Our target is ferrous iron transport protein A from Blattabacterium. The site is a patch of strands flanked by helices and loops, and the binder is a nanobody.

Here is the target: MNLSNLKKGEKGIIKGYKNDNFPIKLLELGILPGVKFEILFVSIFYDPLCISYDQSCLALRKKEAENIIIEPI

And here is the starting nanobody: QVQLQESGGGLVQAGGSLRLSCATSTHLSSIDIMAWFRQAPGKEREFVAVLVISEGYIDYANSVKNRFTISRDNAKNTVYLQMNSLKPEDTAVYYCAAWGEDSDGLVDVMLVNWGQGTQVTVSS

Co-folded model of the target and the binder:
């Protein structure tokens, strides 16, 4: 399952990226395998969505969130 | 990068009201998401309210729902947080946040910019 499948208040762990091709930009922002996160808010059409992780916040378009593989907690 | 300046904080009695302002250095139409966060002493920063500019979508943390209202004034490039029925547990530094598109364009993410914060103290 991917990041775009979760709703406000749901939590998960980053597992990987589509095709094992993790973008360096996401790694630099701290989106790494093993990082725990919470969905802070999701817009009406699930685009954009915002996550909280390690004292940071990141908003993503649905297309990018679909590439991030997660395991729900 | 957009500059954010909060104002309107202060000392208020429980049950009172305050309106916080967040002035932005750019036109609000160039900003994707505006939000308010707060951090009380010894606690993690917590989400308060969000406004998705392009859609007009608004949401609140459950703890402030029906007491706080986020709004905007496009002519003044300013976002507001109206805080009513204030409680001592609302005491915190309140931060304005703005998300804009990453100029690099390599991934479809929006980066956050934070204001300096404004202190709100609610006395019993």
């Amino acid at each position: 399952m991917n990041l775009s499948n979760l709703k406000k208040g749901e939590k998960g762990i980053i597992k990987g990226y589509k095709n094992d091709n993790f973008p360096i930009k996401l790694l630099e922002l701290g989106i790494l395998p093993g990082v725990k996160f919470e969905i802070l808010f999701v817009s009406i059409f699930y685009d954009p969505l915002c996550i909280s992780y390690d004292q940071s916040c990141l908003a993503l378009r649905k297309k990018e969130a679909e590439n991030i593989i997660i395991e729900p907690i | 990068q957009v500059q954010l300046q909060e104002s309107g904080g202060g000392l208020v009695q429980a049950g009172g009201s305050l309106r916080l302002s967040c002035a932005t250095s750019t036109h609000l139409s160039s900003i994707d998401i505006m939000a308010w966060f707060r951090q009380a002493p010894g606690k993690e920063r917590e989400f308060v309210a969000v406004l998705v500019i392009s859609e007009g979508y608004i949401d609140y943390a459950n703890s402030v729902k029906n007491r706080f209202t986020i709004s905007r004034d496009n002519a003044k490039n300013t976002v507001y947080l109206q805080m009513n029925s204030l409680k001592p547990e609302d005491t915190a530094v309140y931060y304005c946040a703005a998300w804009g598109e990453d100029s690099d364009g390599l991934v479809d993410v929006m980066l956050v910019n934070w204001g300096q914060g404004t202190q709100v103290t609610v006395s019993s």

Numbering runs sequentially along each chain, without an antibody scheme. Every structure and outcome you will meet is computed, not measured. Each mutant is built on, and compared with, the best design so far, our incumbent.

## Mutant 1: M110E

Binding after M110E is predicted to be worse than the incumbent's. Met110, in the binder's CDR3, lies against the target's Pro48, Ala59, Leu60 and Arg61, and hydrogen-bonds to Ala59 backbone to backbone. The mutant has no reliable pose, but a charge probably sits badly on this largely nonpolar surface.

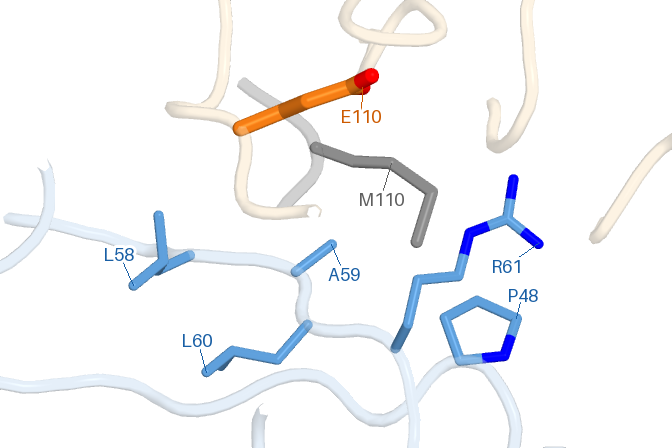
M110E beside target Pro48, Ala59 and Arg61, with old side chains gray, new ones orange and target residues blue. Throughout, dashed lines are the polar contacts of just the one model drawn; a bond that most other predictions lack is treated as absent in the text.

## Mutant 2: W99Y/L111Y

Following W99Y/L111Y, the modelled complex is far less stable. In CDR3, Trp99 covers the target's Cys50 and Ala59, while Leu111 meets its Leu29. Hydroxyl groups may be unwelcome at these greasy spots, though the pose is uncertain and we cannot separate the mutations.

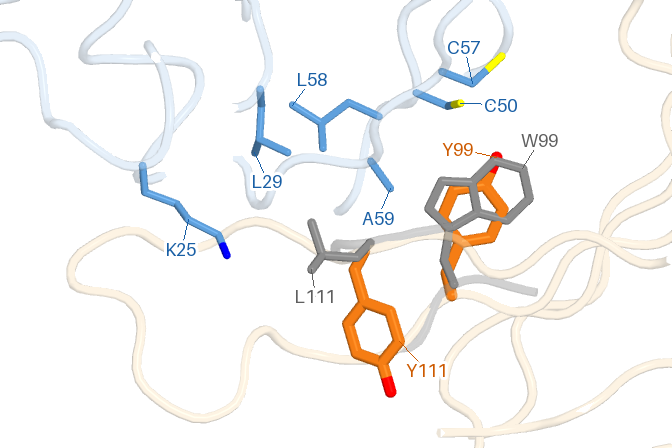
W99Y/L111Y near target Leu29, Cys50 and Ala59.

## Mutant 3: D32E

Versus the incumbent, D32E is probably an equally good binder. This CDR1 acid forms a salt bridge with the target's Arg61 at either length. The binder's Met110 slips off target Leu60, at no apparent cost.

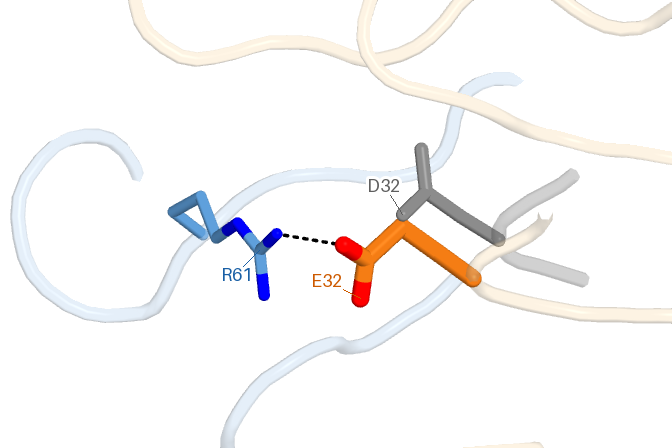
D32E with target Arg61.

## Mutant 4: D108N/V109L

D108N/V109L is expected to bind on par with the incumbent. In CDR3, Asn108 keeps the backbone hydrogen bond to the target's Arg61 and also touches its Glu64. Leu109 stays on target Leu60, trading Leu58 for Leu26. Nearby, the binder's Leu106 reaches target Lys25, while its Val107 loses Pro23, Lys25 and Glu64. Gains and losses seem to cancel.

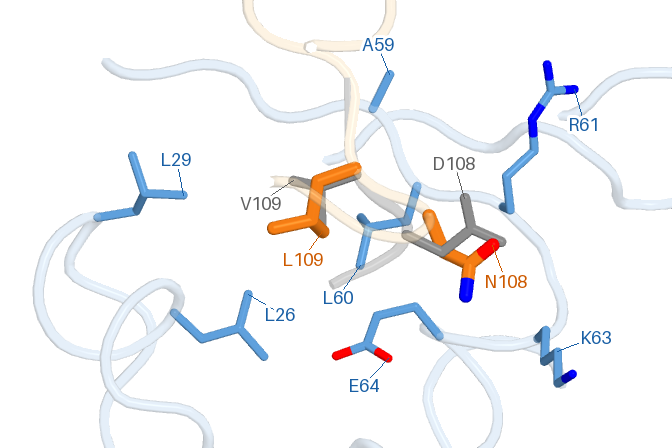
D108N/V109L among target Leu26, Leu60, Arg61 and Glu64.

## Mutant 5: D59Y/M110E/L111A

D59Y/M110E/L111A shows sharply reduced binding in the prediction. It removes the salt bridge from CDR2's Asp59 to the target's Lys8, brings back the glutamate at 110, and trims the leucine that meets target Leu29. Each could hurt, and no trustworthy pose emerges to tell us more.

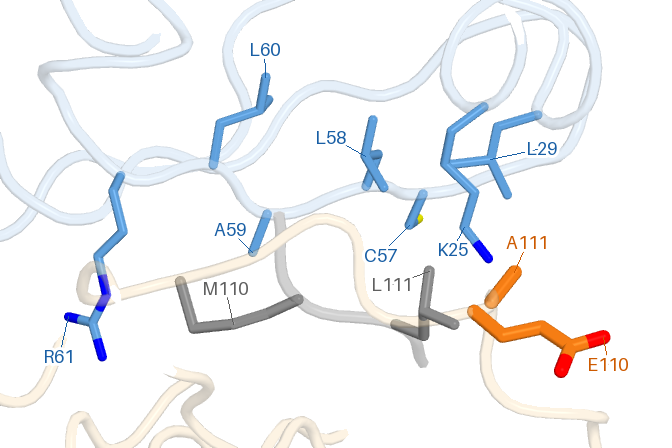
D59Y/M110E/L111A laid onto the earlier design's pose, showing M110E and L111A near target Leu29, Ala59 and Arg61.

## Mutant 6: D59T

Predicted binding after D59T falls below the incumbent's. Now we see binder position 59 changed alone. Although the new pose is unresolved, neutral threonine cannot form a salt bridge with the target's Lys8, so the charge likely matters.

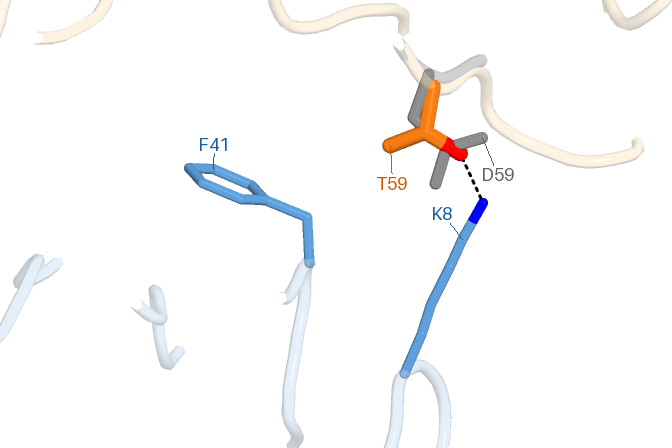
D59T near target Lys8 and Phe41.

## Mutant 7: M110L

Following M110L, the computed complex is about equally stable. Leucine gives up the target's Leu60 but keeps Pro48, Ala59, Arg61 and the backbone hydrogen bond. Set this beside glutamate, and the position seems to need nonpolar bulk more than methionine itself. We still keep the starting design.

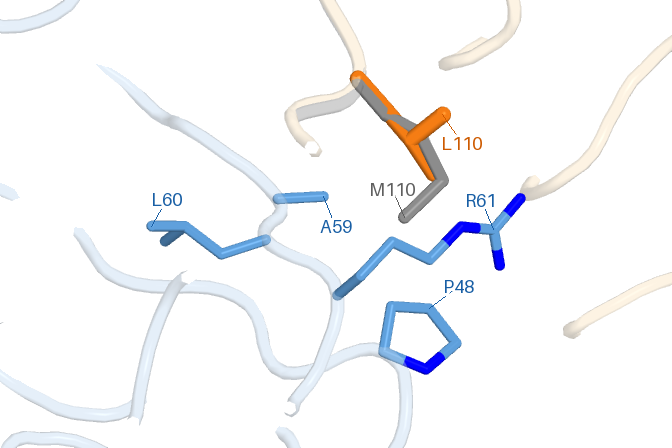
M110L against target Pro48, Ala59 and Arg61.

## Mutant 8: V109I/M110F

Versus the incumbent, V109I/M110F is probably the stronger binder, and it takes over. Ile109 holds the target's Leu58 and Leu60 and adds Lys25, while Phe110 retains all of methionine's contacts. The binder's Asp108 gains a backbone hydrogen bond to target Glu64, bringing like charges close, and its Asp32 loses the bridge to Arg61. Fuller nonpolar packing may explain the gain, but neither mutation can claim it alone.

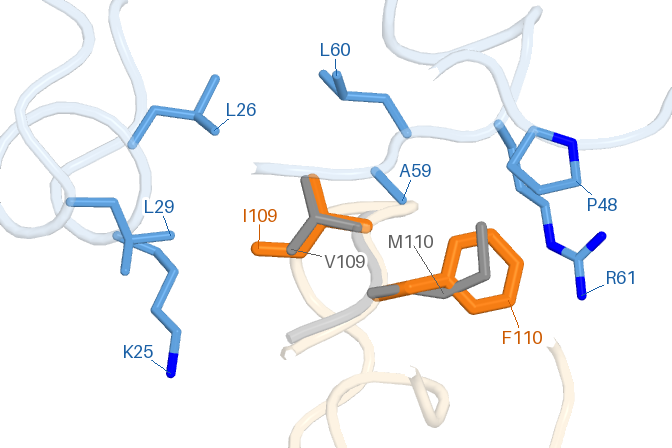
V109I/M110F against target Lys25, Pro48, Ala59 and Leu60.

## Mutant 9: Y57W

Y57W is expected to bind more strongly than the incumbent, so we carry it forward. In CDR2, Tyr57 rests on the target's Val42, Ser43 and Ile44 and hydrogen-bonds to the Val42 backbone. Tryptophan drops that bond but extends the packing to Phe41. The broader ring appears to be worth the trade.

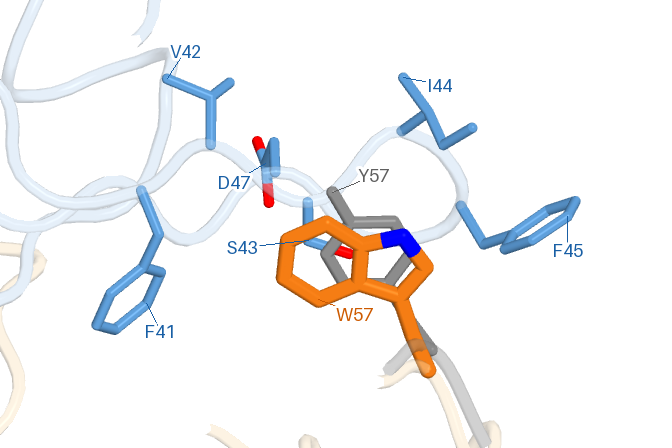
Y57W alongside target Phe41, Val42, Ser43 and Ile44.

## Mutant 10: I33Q/W99H

I33Q/W99H shows greatly reduced binding in the model. CDR1's Ile33 touches the target's Phe41 and Pro48, and the binder's Trp99 covers Cys50 and Ala59. Both replacements are more polar, which plausibly spoils this packing, though we have no dependable pose to check.

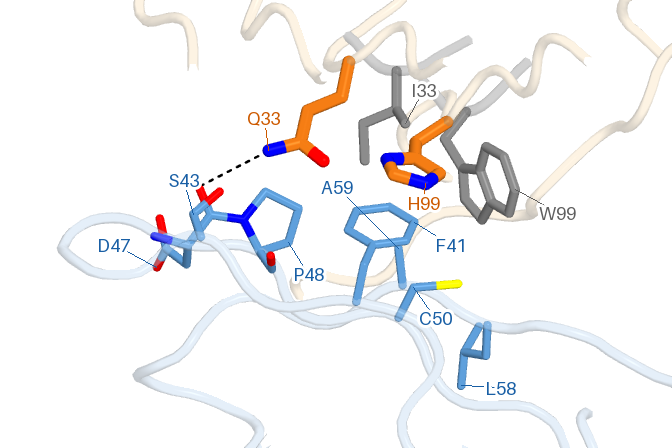
I33Q/W99H near target Phe41, Pro48, Cys50 and Ala59.

## Mutant 11: W99F/G105S

Binding after W99F/G105S is predicted to be far better than the incumbent's, and we adopt both mutations. Phe99 keeps the target's Cys50 and Ala59 and adds Cys57, which the binder's Val112 now also touches and its Phe37 releases. In CDR3, Ser105 meets target Lys25, where glycine had no lasting contact. A compact, wholly nonpolar ring may suit the cysteine patch, but the serine could share the credit.

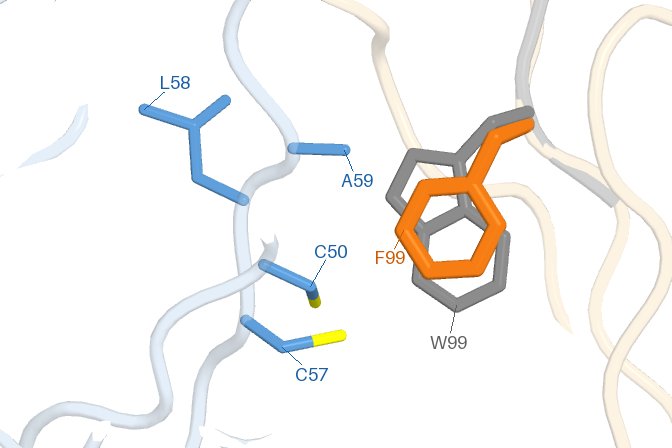
W99F over target Cys50, Cys57 and Ala59.

## Mutant 12: V52L/G100L/L106D

Following V52L/G100L/L106D, the modelled complex is more stable, and this becomes our incumbent. CDR2's Leu52 touches the target's Pro48, just as valine does. CDR3 positions 100 and 106 make no consistent contact before or after, so the contacts leave this gain unexplained.

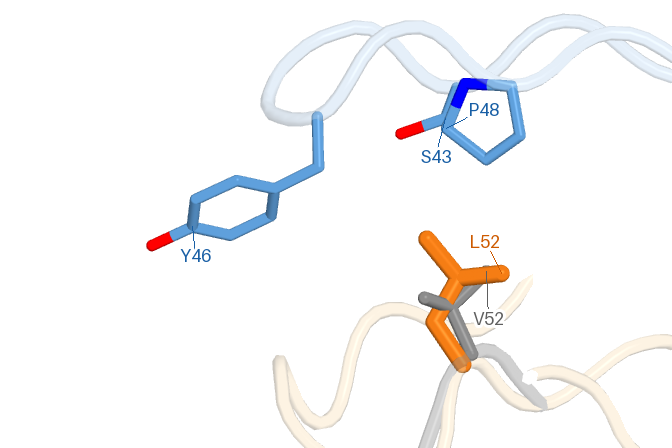
V52L near target Ser43, Tyr46 and Pro48.

## Mutant 13: I33P/D108L/F110Y

Versus the incumbent, I33P/D108L/F110Y is probably the weaker binder. Position 33 moves from the target's Pro48 to its Phe41. Leu108 preserves the backbone hydrogen bonds and removes the like charge beside target Glu64, and Tyr110 keeps phenylalanine's contacts. Little here explains the loss; proline might strain CDR1, or the new hydroxyl might be poorly accommodated.

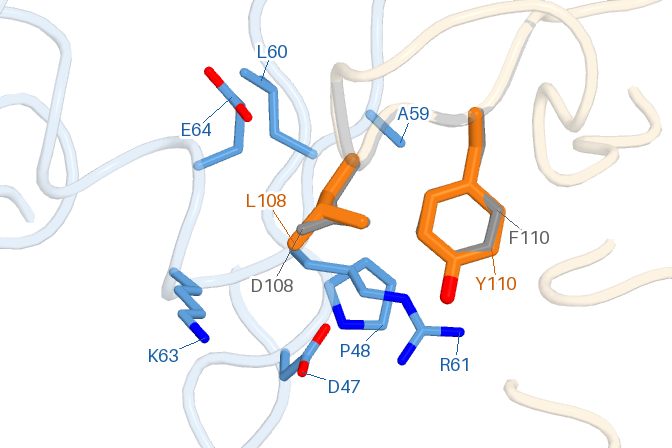
D108L and F110Y near target Pro48, Ala59, Arg61 and Glu64.

## Mutant 14: E55D/S105E

E55D/S105E is expected to bind about as well as the incumbent, which stays. CDR2's Glu55, initially hydrogen-bonded to the target's Ser43, has no stable partner by now, and aspartate finds none either. Glu105 loses serine's contact with target Lys25, suggesting that this contact is dispensable.

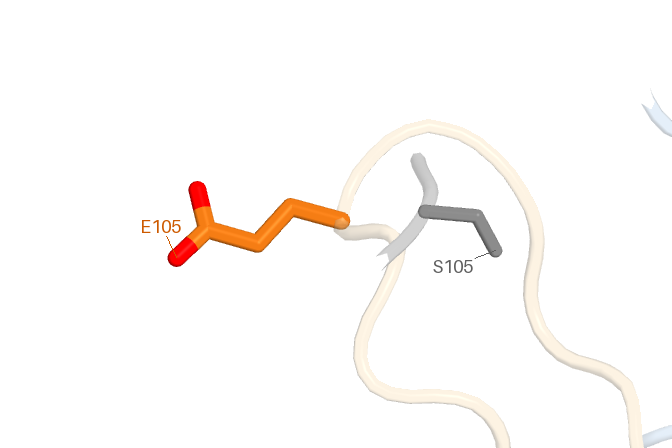
S105E, with the old binder laid onto the new pose and no target residue close enough to draw.

## Mutant 15: W57A

W57A shows reduced predicted binding. The binder's tryptophan lies across the target's Phe41, Val42 and Ser43, whereas alanine makes no sustained contact. Tryptophan thus outperforms both tyrosine and alanine, consistent with a surface that rewards broad coverage.

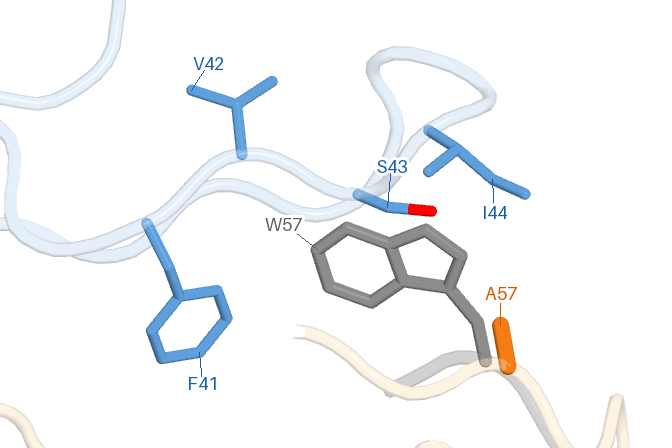
W57A beside target Phe41, Val42 and Ser43.

## Mutant 16: F99M/F110G/V112F

Computed binding after F99M/F110G/V112F is far worse than the incumbent's. Met99 keeps only the target's Ala59, Gly110 retains just the backbone hydrogen bond, and Phe112 merely grazes the patch where valine sits against Cys57. The binder's Asp32 replaces its Glu101 in bridging to target Arg61, its Asp108 leaves Glu64, and its Ile109 gains Leu26. Lost central packing is the likeliest cause.

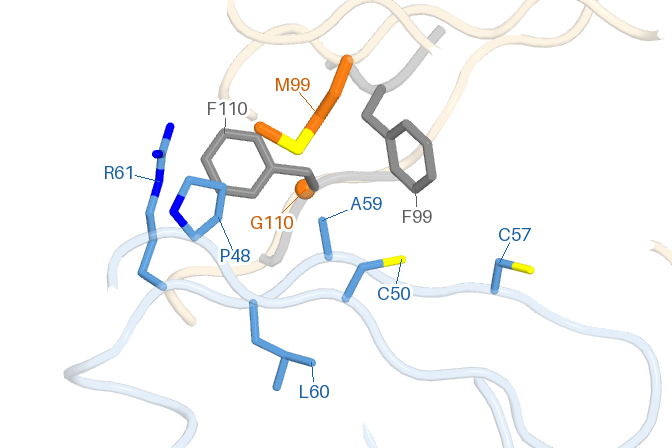
F99M and F110G near target Pro48, Cys50, Cys57 and Ala59.

## What this target wants

Our best design is mutant 12, which carries V52L/Y57W/W99F/G100L/G105S/L106D/V109I/M110F. It is predicted to bind far better than the start, with a confidently modelled interface.

Here is its sequence: QVQLQESGGGLVQAGGSLRLSCATSTHLSSIDIMAWFRQAPGKEREFVAVLLISEGWIDYANSVKNRFTISRDNAKNTVYLQMNSLKPEDTAVYYCAAFLEDSDSDVDIFLVNWGQGTQVTVSS

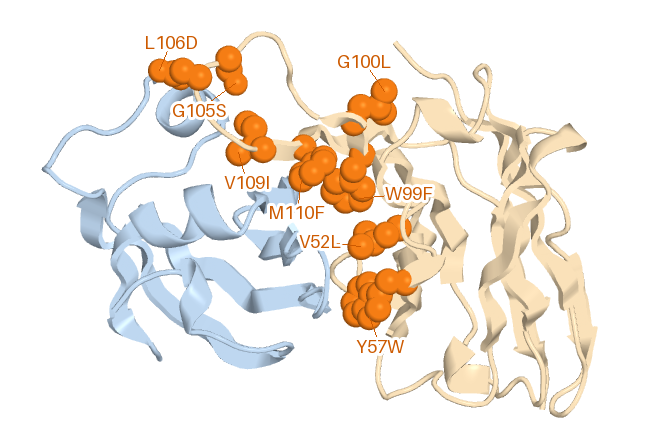
The whole final complex, with the target pale blue, the binder pale orange and side chains that differ from the start as orange spheres.

The predictions favor a nonpolar CDR3 core, anchored by backbone hydrogen bonds to the target's Ala59 and Arg61. The binder places phenylalanine at 99 over target Cys50, Cys57 and Ala59, and at 110 over Pro48 through to the strand bearing Arg61, with aliphatic side chains at 109 and 111 against the target's leucines. Remember that both phenylalanines arrive alongside other mutations.

In CDR2, they favor tryptophan at 57 against target Phe41 and an acid at 59 for Lys8. The binder's Glu101 and Asp102 also pair with target Arg61 and Lys25, though neither is tested, while its positions 32, 55 and 105 tolerate the swaps we have seen.

They argue against an acid at binder position 110, a tiny side chain at 57 and losing the charge at 59. More tentatively, since the evidence comes from combined mutations, they argue against polar groups or lost bulk at 33, 99, 110 and 111.